Interviewer: An isoleucine on one helix of the target, an MmcQ-like protein from Leuconostoc, has a nanobody's N-terminus and CDR1 gathered around it.

The target reads: MVNQTVTKRIKHFQDFGNSLAHAKAYFRDDWKIIYFDLSGKMFGLLSPTASETSIITLKGDPESNVALREIYSDITAGYYANKKHWNTIKLSTSELSDQEIEKMITHSYKLVYENLPLYVRKAFAASD

The starting nanobody reads: QVQLVESGGGLVQAGGSLRLSCAASRRIPTYFPMAWFRQAPGKEREFVAKISRSGDSTTYGDSVKGRFTISRDNAEYLVYLQMDSLKPEDTAVYYCAASISSRLTGDEEDYVYWGQGTQVTVSS

Predicted starting complex, target first:
């Protein structure tokens, strides 16, 4: 049950990451994780295999990250990256819907996009 | 799950006033930036007003500027929309929304949490 739900979520969230303009979500052999990439910058990390410890880690505003951890027991501070800017969500969560997590992926993507160099953002806008 | 609950909607004559309230269902502090949106029958959802986390910054849609006031009571964890000088064109379902971003826009896609809406009907 948990593995089946988490397996579907891994596929779904990877596909969702790949659907964002100019983004790619691919397995990194060196990190053993699915890496959400925007112009060489990380906007997320996703467990590649389903287990009770499978996670998705996303960028967010520090104050919002703290609030989310107070609201959701399944959200903790980012394990790998700067703890202020990253939250980790348990993929087995029943507290968050897939749609809520999708909006958090999109928000993480937008935060990274806004910090890209101006010439990169201009190139992305011209090809849209 | 965070769930927002709107109240205070109803039927009012043109020129009247209503005050809408928005609360979180979990009694968790509403530290998120907040907004009101509305959707009239047959129309797309439109931005009404937004308020920063602290309450110090507010922005309004052009059609309600000067008539509507968004405010928040951080001690009671409530957000309000005071609607004065109501017009039949203000008839809509009004939605409270919360963002997890400090960079508020009028774009509904920036808002993660939504209420189910409260009907406001302004009769002529």
């Amino acid at each position: 049950m948990v593995n089946q739900t988490v397996t579907k979520r891994i596929k779904h969230f990877q596909d969702f990451g790949n659907s964002l303009a100019h983004a790619k979500a691919y397995f990194r052999d060196d990190w053993k994780i699915i890496y959400f990439d925007l112009s060489g910058k990380m906007f997320g990390l996703l467990s590649p295999t389903a287990s009770e410890t499978s996670i998705i880690t996303l960028k967010g505003d520090p104050e919002s990250n703290v609030a989310l951890r107070e609201i959701y027991s399944d959200i903790t501070a980012g394990y790998y990256a700067n703890k202020k800017h990253w939250n980790t969500i348990k993929l087995s969560t029943s507290e968050l819907s897939d749609q809520e997590i999708e909006k958090m992926i999109t928000h993480s993507y937008k935060l990274v996009y806004e910090n890209l160099p101006l010439y990169v953002r201009k190139a992305f806008a011209a090809s849209d | 799950q965070v769930q927002l609950v709107e109240s205070g909607g109803g039927l009012v004559q043109a020129g009247g006033s209503l005050r809408l309230s928005c609360a979180a269902s979990r009694r968790i502090p509403t530290y998120f930036p907040m907004a009101w949106f509305r959707q009239a029958p047959g129309k797309e959802r439109e931005f009404v007003a937004k308020i920063s986390r602290s309450g110090d910054s507010t922005t309004y849609g052009d059609s309600v500027k000067g008539r509507f006031t968004i405010s928040r009571d951080n001690a009671e964890y409530l957000v309000y929309l005071q609607m004065d000088s109501l017009k039949p064109e203000d008839t809509a379902v009004y939605y409270c929304a919360a963002s997890i971003s400090s960079r508020l826009t009028g774009d509904e896609e920036d808002y993660v949490y939504w209420g189910q809406g409260t009907q406001v009907t302004v009769s002529s």

Where does that residue sit?

Designer: It is target I71, on a helical surface with hydrophobic L68 and M104 among charged neighbours. Numbering runs sequentially along each chain, with no antibody scheme. Every structure and effect here is predicted by computer, not measured. Each mutant builds on the best design so far, and its swaps are kept only if it beats that design.

Interviewer: In the binder's CDR3, I100 rests against target L68, M104 and H107, and V112 against target K103. Is I100T/V112I favourable for binding?

Designer: It is predicted to be unfavourable. I112 reaches more of the target, and T100 hydrogen-bonds to H107 but loses M104. A small polar residue probably covers this hydrophobic patch less well.

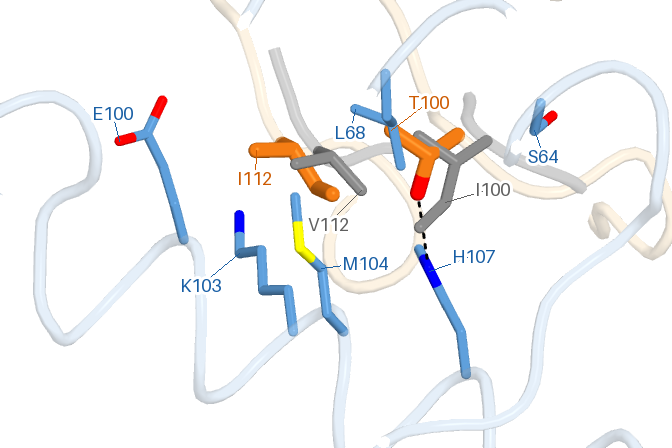
I100T/V112I beside target S64, L68, M104 and H107, with old side chains gray, new ones orange and target residues blue. These views use one predicted model apiece and draw its polar contacts as dashes; the discussion ignores those that don't recur across predictions.

Interviewer: F32, in CDR1, lies against target A67, L68 and I71. With I100 again on its hydrophobic patch, would F32I/I100V mature affinity?

Designer: No, predicted affinity erodes sharply, and no reliable pose emerges. Both side chains shrink, which may leave the helix poorly covered.

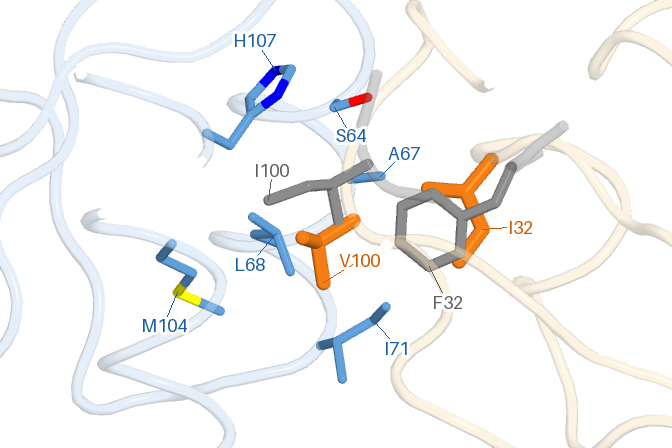
F32I/I100V near target A67, L68, I71 and M104.

Interviewer: In CDR3, S102 hydrogen-bonds to target D61, and Y113 to target Y72. Is binding preserved, improved or reduced after S102A/Y113N?

Designer: Greatly reduced in the prediction, with the binder's placement uncertain. Alanine lacks serine's hydroxyl, and asparagine may be too short to reach Y72.

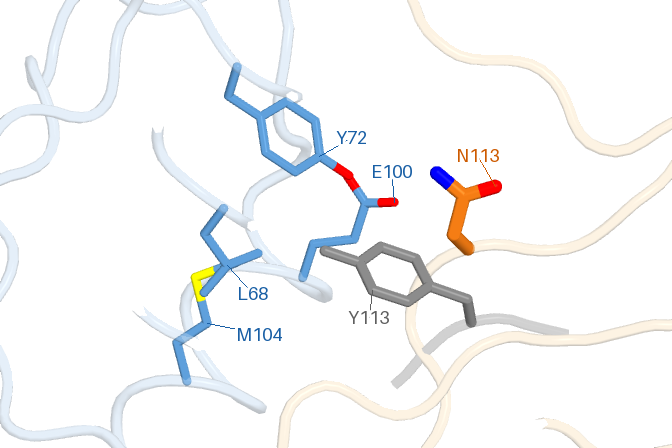
Y113N near target L68 and Y72.

Interviewer: R53, in CDR2, forms a salt bridge with target E63 and a hydrogen bond with S64, while V112 touches target K103. Does binding drop with R53N/V112D?

Designer: Yes, it is expected to drop steeply, and the docking is unresolved. Aspartate near a lysine sounds attractive, but any benefit may be outweighed by losing arginine's charge and reach.

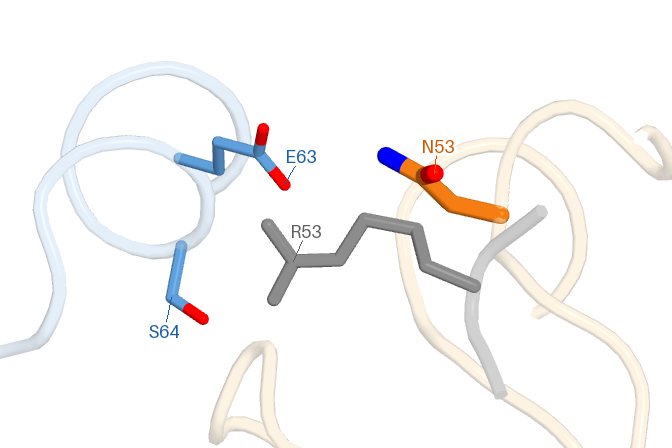
R53N beside target E63 and S64.

Interviewer: How does I100H/Y113Q affect recognition, given I100's hydrophobic contacts and Y113's bond to target Y72?

Designer: Predicted recognition suffers badly. There is no dependable pose to inspect, though both replacements are more polar and may suit the surface around target L68 poorly.

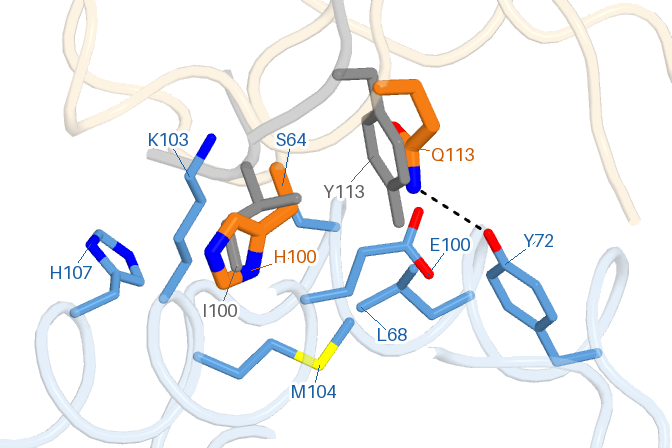
I100H/Y113Q near target L68, Y72, M104 and H107.

Interviewer: F32 covers the helix by target I71, whereas S101 in CDR3 only grazes target D61, S64 and H107. Is F32T/S101T favourable?

Designer: Strongly unfavourable, as modelled, with no settled pose. Losing the phenyl ring is the bigger chemical change, so I suspect that swap, without being able to separate the two.

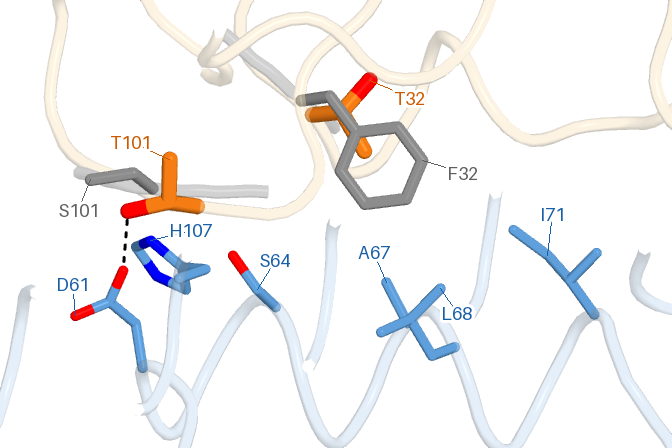
F32T/S101T near target D61, S64, I71 and H107.

Interviewer: F32Y/Y113L adds a hydroxyl to the ring by target I71 and replaces the partner of target Y72. Is that affinity-maturing?

Designer: No, computed affinity falls a long way, and the pose is uncertain. Leucine cannot make tyrosine's hydrogen bond, and the added hydroxyl may crowd the helix.

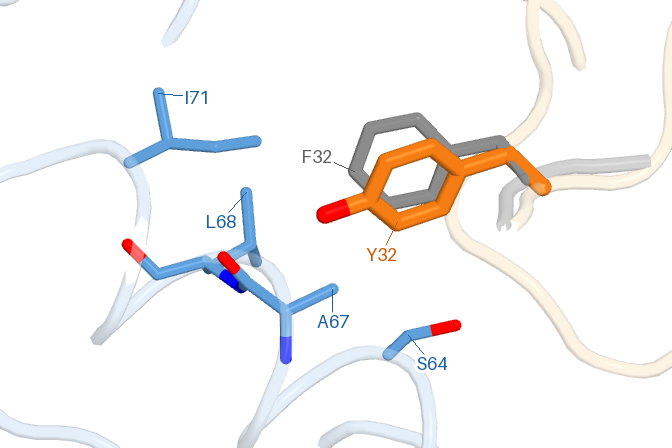
F32Y laid onto the earlier design's pose, beside target A67, L68 and I71.

Interviewer: I100W/S101Q enlarges the residue on target L68, M104 and H107, along with its lightly touching neighbour. Is binding preserved, improved or reduced?

Designer: Improved, in the prediction, so this becomes the best design so far. W100 keeps the backbone hydrogen bond to target S64 and spans L68, E100, K103 and M104, while Q101 settles against H107. The broad indole plausibly fills the space between the helices, though the swaps share the credit.

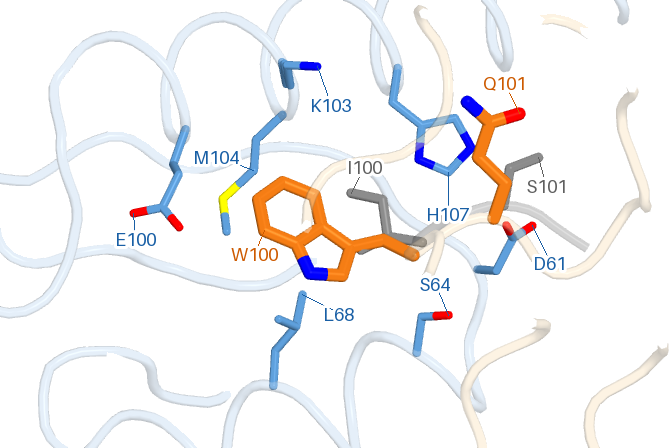
I100W/S101Q with target S64, L68, E100, K103, M104 and H107.

Interviewer: In this design, CDR1's I28 and P29 make no consistent target contact. Does binding drop with I28Q/P29I?

Designer: No, predicted binding climbs markedly, and both swaps carry forward. Q28 lies along target A67, E70 and I71, while I29 has no lasting contact. Binder R27 gains a salt bridge to E70 and binder E109 a backbone bond to target K103, although R26 loses its bond to I71 and W100 its contact with K103. Removing proline may let the loop settle differently.

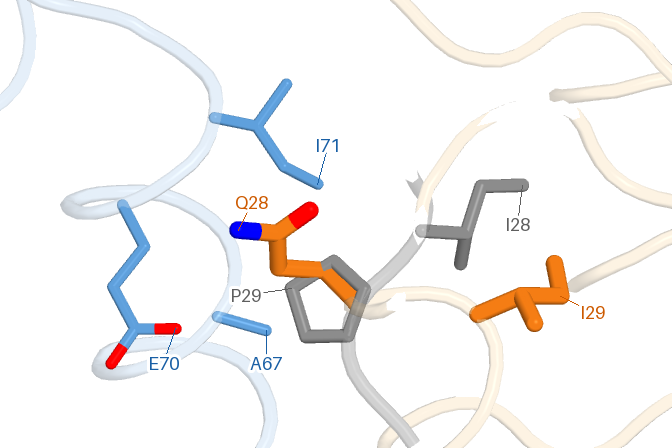
I28Q/P29I beside target A67, E70 and I71.

Interviewer: R53 pairs with target E63, and V112 leans on target K103. What does R53G/V112N do to recognition?

Designer: It is predicted to suffer heavily. G53 loses touch with the target, N112 only brushes K103, and binder R27's bridge to E70 goes too. Leaving E63 without its positive partner is a likely cost.

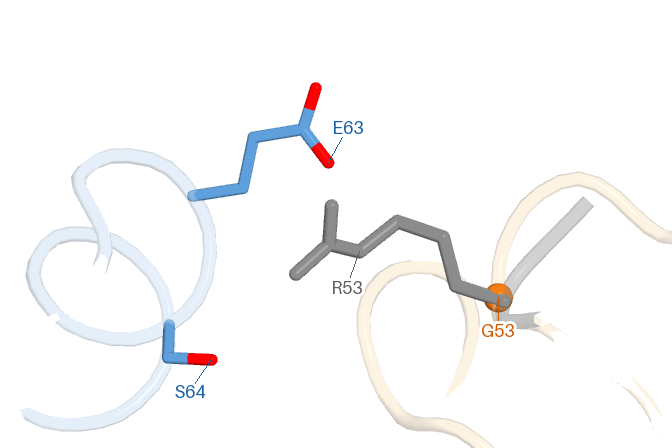
R53G near target E63 and S64.

Interviewer: Binder Y31, in CDR1, touches target A67, while binder L104, in CDR3, has no regular contact. Is Y31S/L104I favourable?

Designer: Favourable, by the prediction, and it becomes the best design so far. S31 just skims target E63, S64 and A67, I104 remains out of contact, and binder R27's salt bridge disappears. The contacts don't explain this gain.

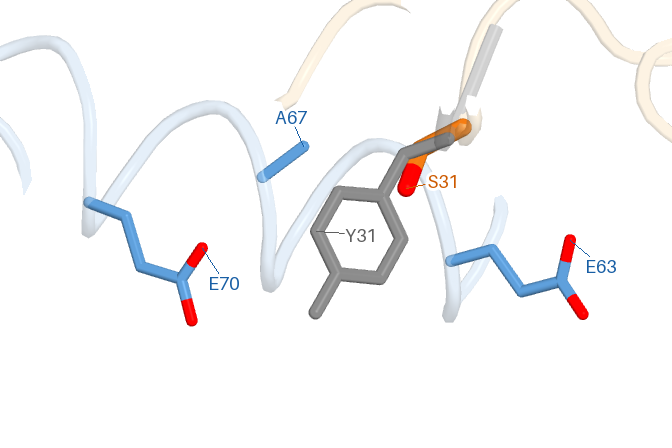
Y31S near target E63, A67 and E70.

Interviewer: F32 now meets target S64, A67 and I71, and W100 meets target L68, E100, M104 and H107. Would F32L/W100H mature affinity?

Designer: No, expected affinity erodes severely. The binder is modelled in a different pose, with L32 on target W31 and H100 among target W31, Y35, M42 and L45. That suggests the smaller pair no longer holds the original site.

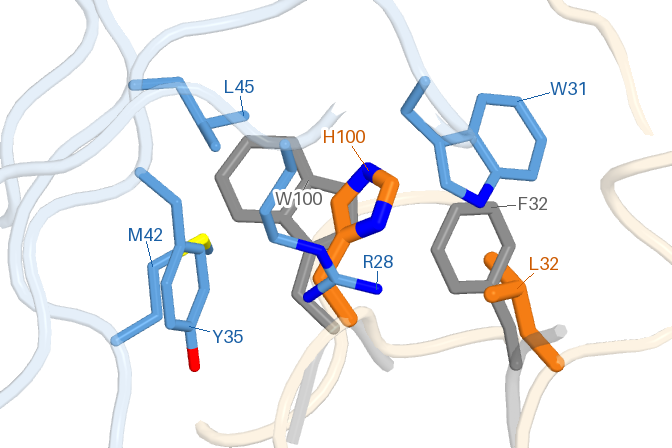
F32L/W100H with the two binders overlaid, beside target R28, W31, Y35, M42 and L45.

Interviewer: Binder R27 is only just in touch with target E70, and binder R103 forms a salt bridge with target E114. Is binding preserved, improved or reduced after R27N/R103N?

Designer: Much reduced, as computed. N27 makes no stable contact, N103 keeps a hydrogen bond to E114, and binder E109 loses its bridge to target K103. Neutral amides probably complement these glutamates less well than arginines do.

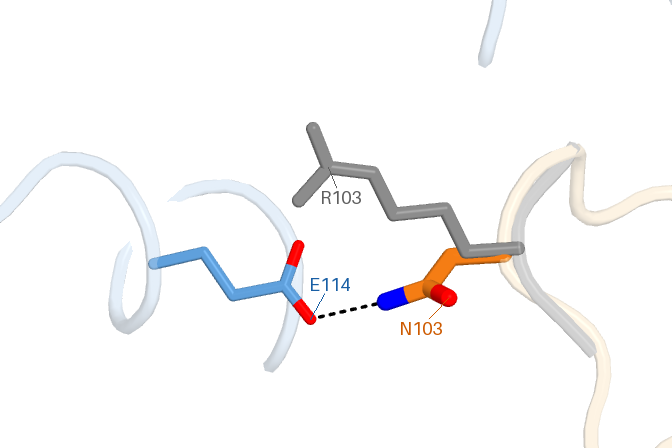
R103N beside target E114.

Interviewer: Q101 sits against target H107, and V112 against target K103. Does binding drop with Q101T/V112N?

Designer: Yes, the prediction shows a drop. T101 still meets H107, but N112 hardly reaches K103, and binder E109's salt bridge to that lysine is lost. A looser grip around K103 may be responsible.

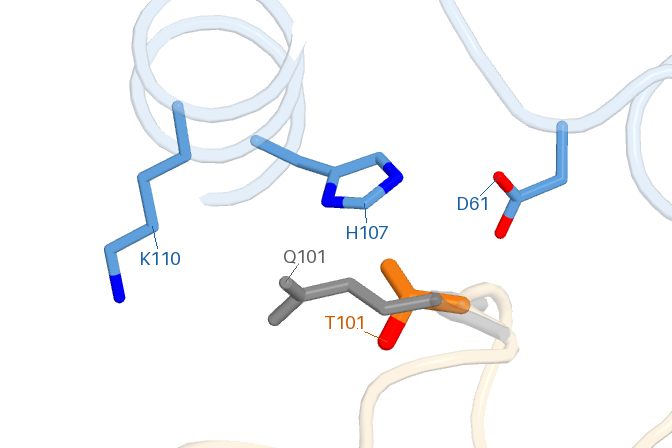
Q101T near target D61, H107 and K110.

Interviewer: W100I/Q101S restores the starting residues where W100 spans the helices and Q101 meets target H107. How does recognition respond?

Designer: Modelled recognition suffers greatly. I100 keeps target L68, M104 and H107 but misses E100, and S101 still touches H107. Binder E109 also lets go of target K103. This supports the larger pair, perhaps because it positions the rest of CDR3.

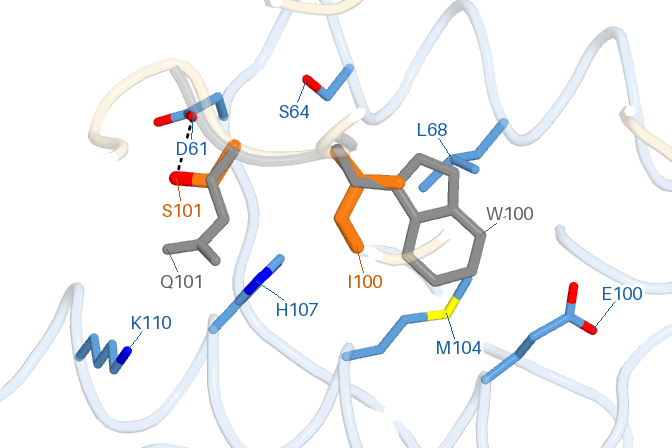
W100I/Q101S with target L68, E100, M104 and H107.

Interviewer: Q28 lies along target A67, E70 and I71, and R53 bonds to target E63 and S64. Is Q28K/R53N favourable?

Designer: It is predicted to be very unfavourable. K28 gains a salt bridge with E70 and keeps I71, but N53 scarcely reaches E63. The new bridge apparently does not make up for the old one, consistent with the other mutants lacking R53.

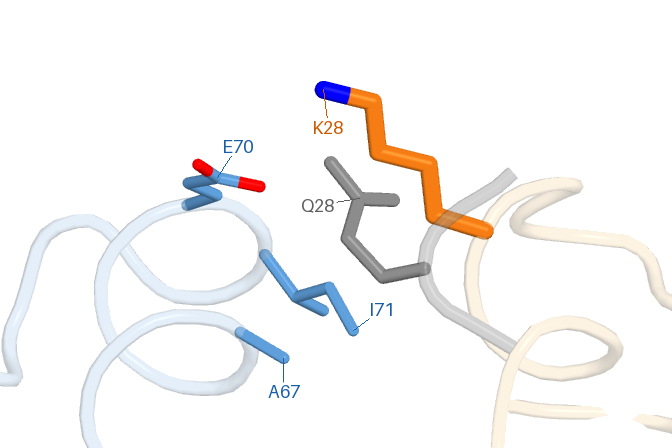
Q28K beside target A67, E70 and I71.

Interviewer: Which design comes out best overall?

Designer: The one combining I28Q/P29I/Y31S/I100W/S101Q/L104I. Its modelled interface is confident, and it is predicted to bind far better than the start.

Its sequence is: QVQLVESGGGLVQAGGSLRLSCAASRRQITSFPMAWFRQAPGKEREFVAKISRSGDSTTYGDSVKGRFTISRDNAEYLVYLQMDSLKPEDTAVYYCAASWQSRITGDEEDYVYWGQGTQVTVSS

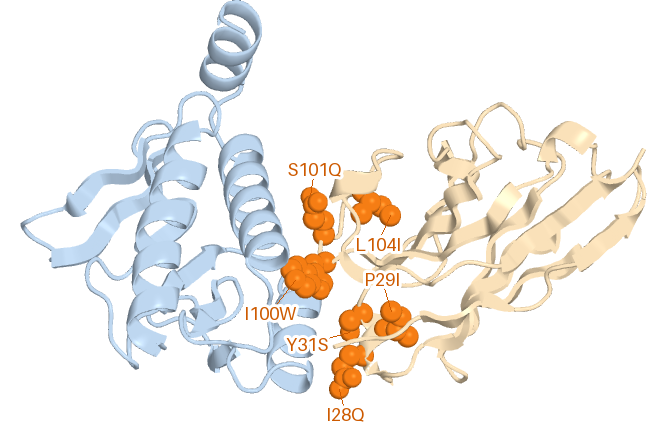
The final complex, with the target pale blue, the binder pale orange and side chains that differ from the start as orange spheres.

Interviewer: What does this target want from a binder?

Designer: The predictions favour an aromatic centre with polar partners around it. Binder W100 covers target L68 and M104, with Q101 against H107, while F32 and Q28 cover the helix at A67 and I71. Around them, binder R53 and R103 meet target E63 and E114, and binder E109 and D110 meet target K103 and K110. The hydroxyl-bearing S102 and Y113 bond to target D61 and Y72, and V112 gives target K103 a small hydrophobic neighbour.

Because the swaps come in pairs, each single preference is an inference. Still, the predictions argue against smaller or more polar residues at binder positions 32 and 100, removing the arginines that face E63 and E114, replacing Y113, or making position 112 polar.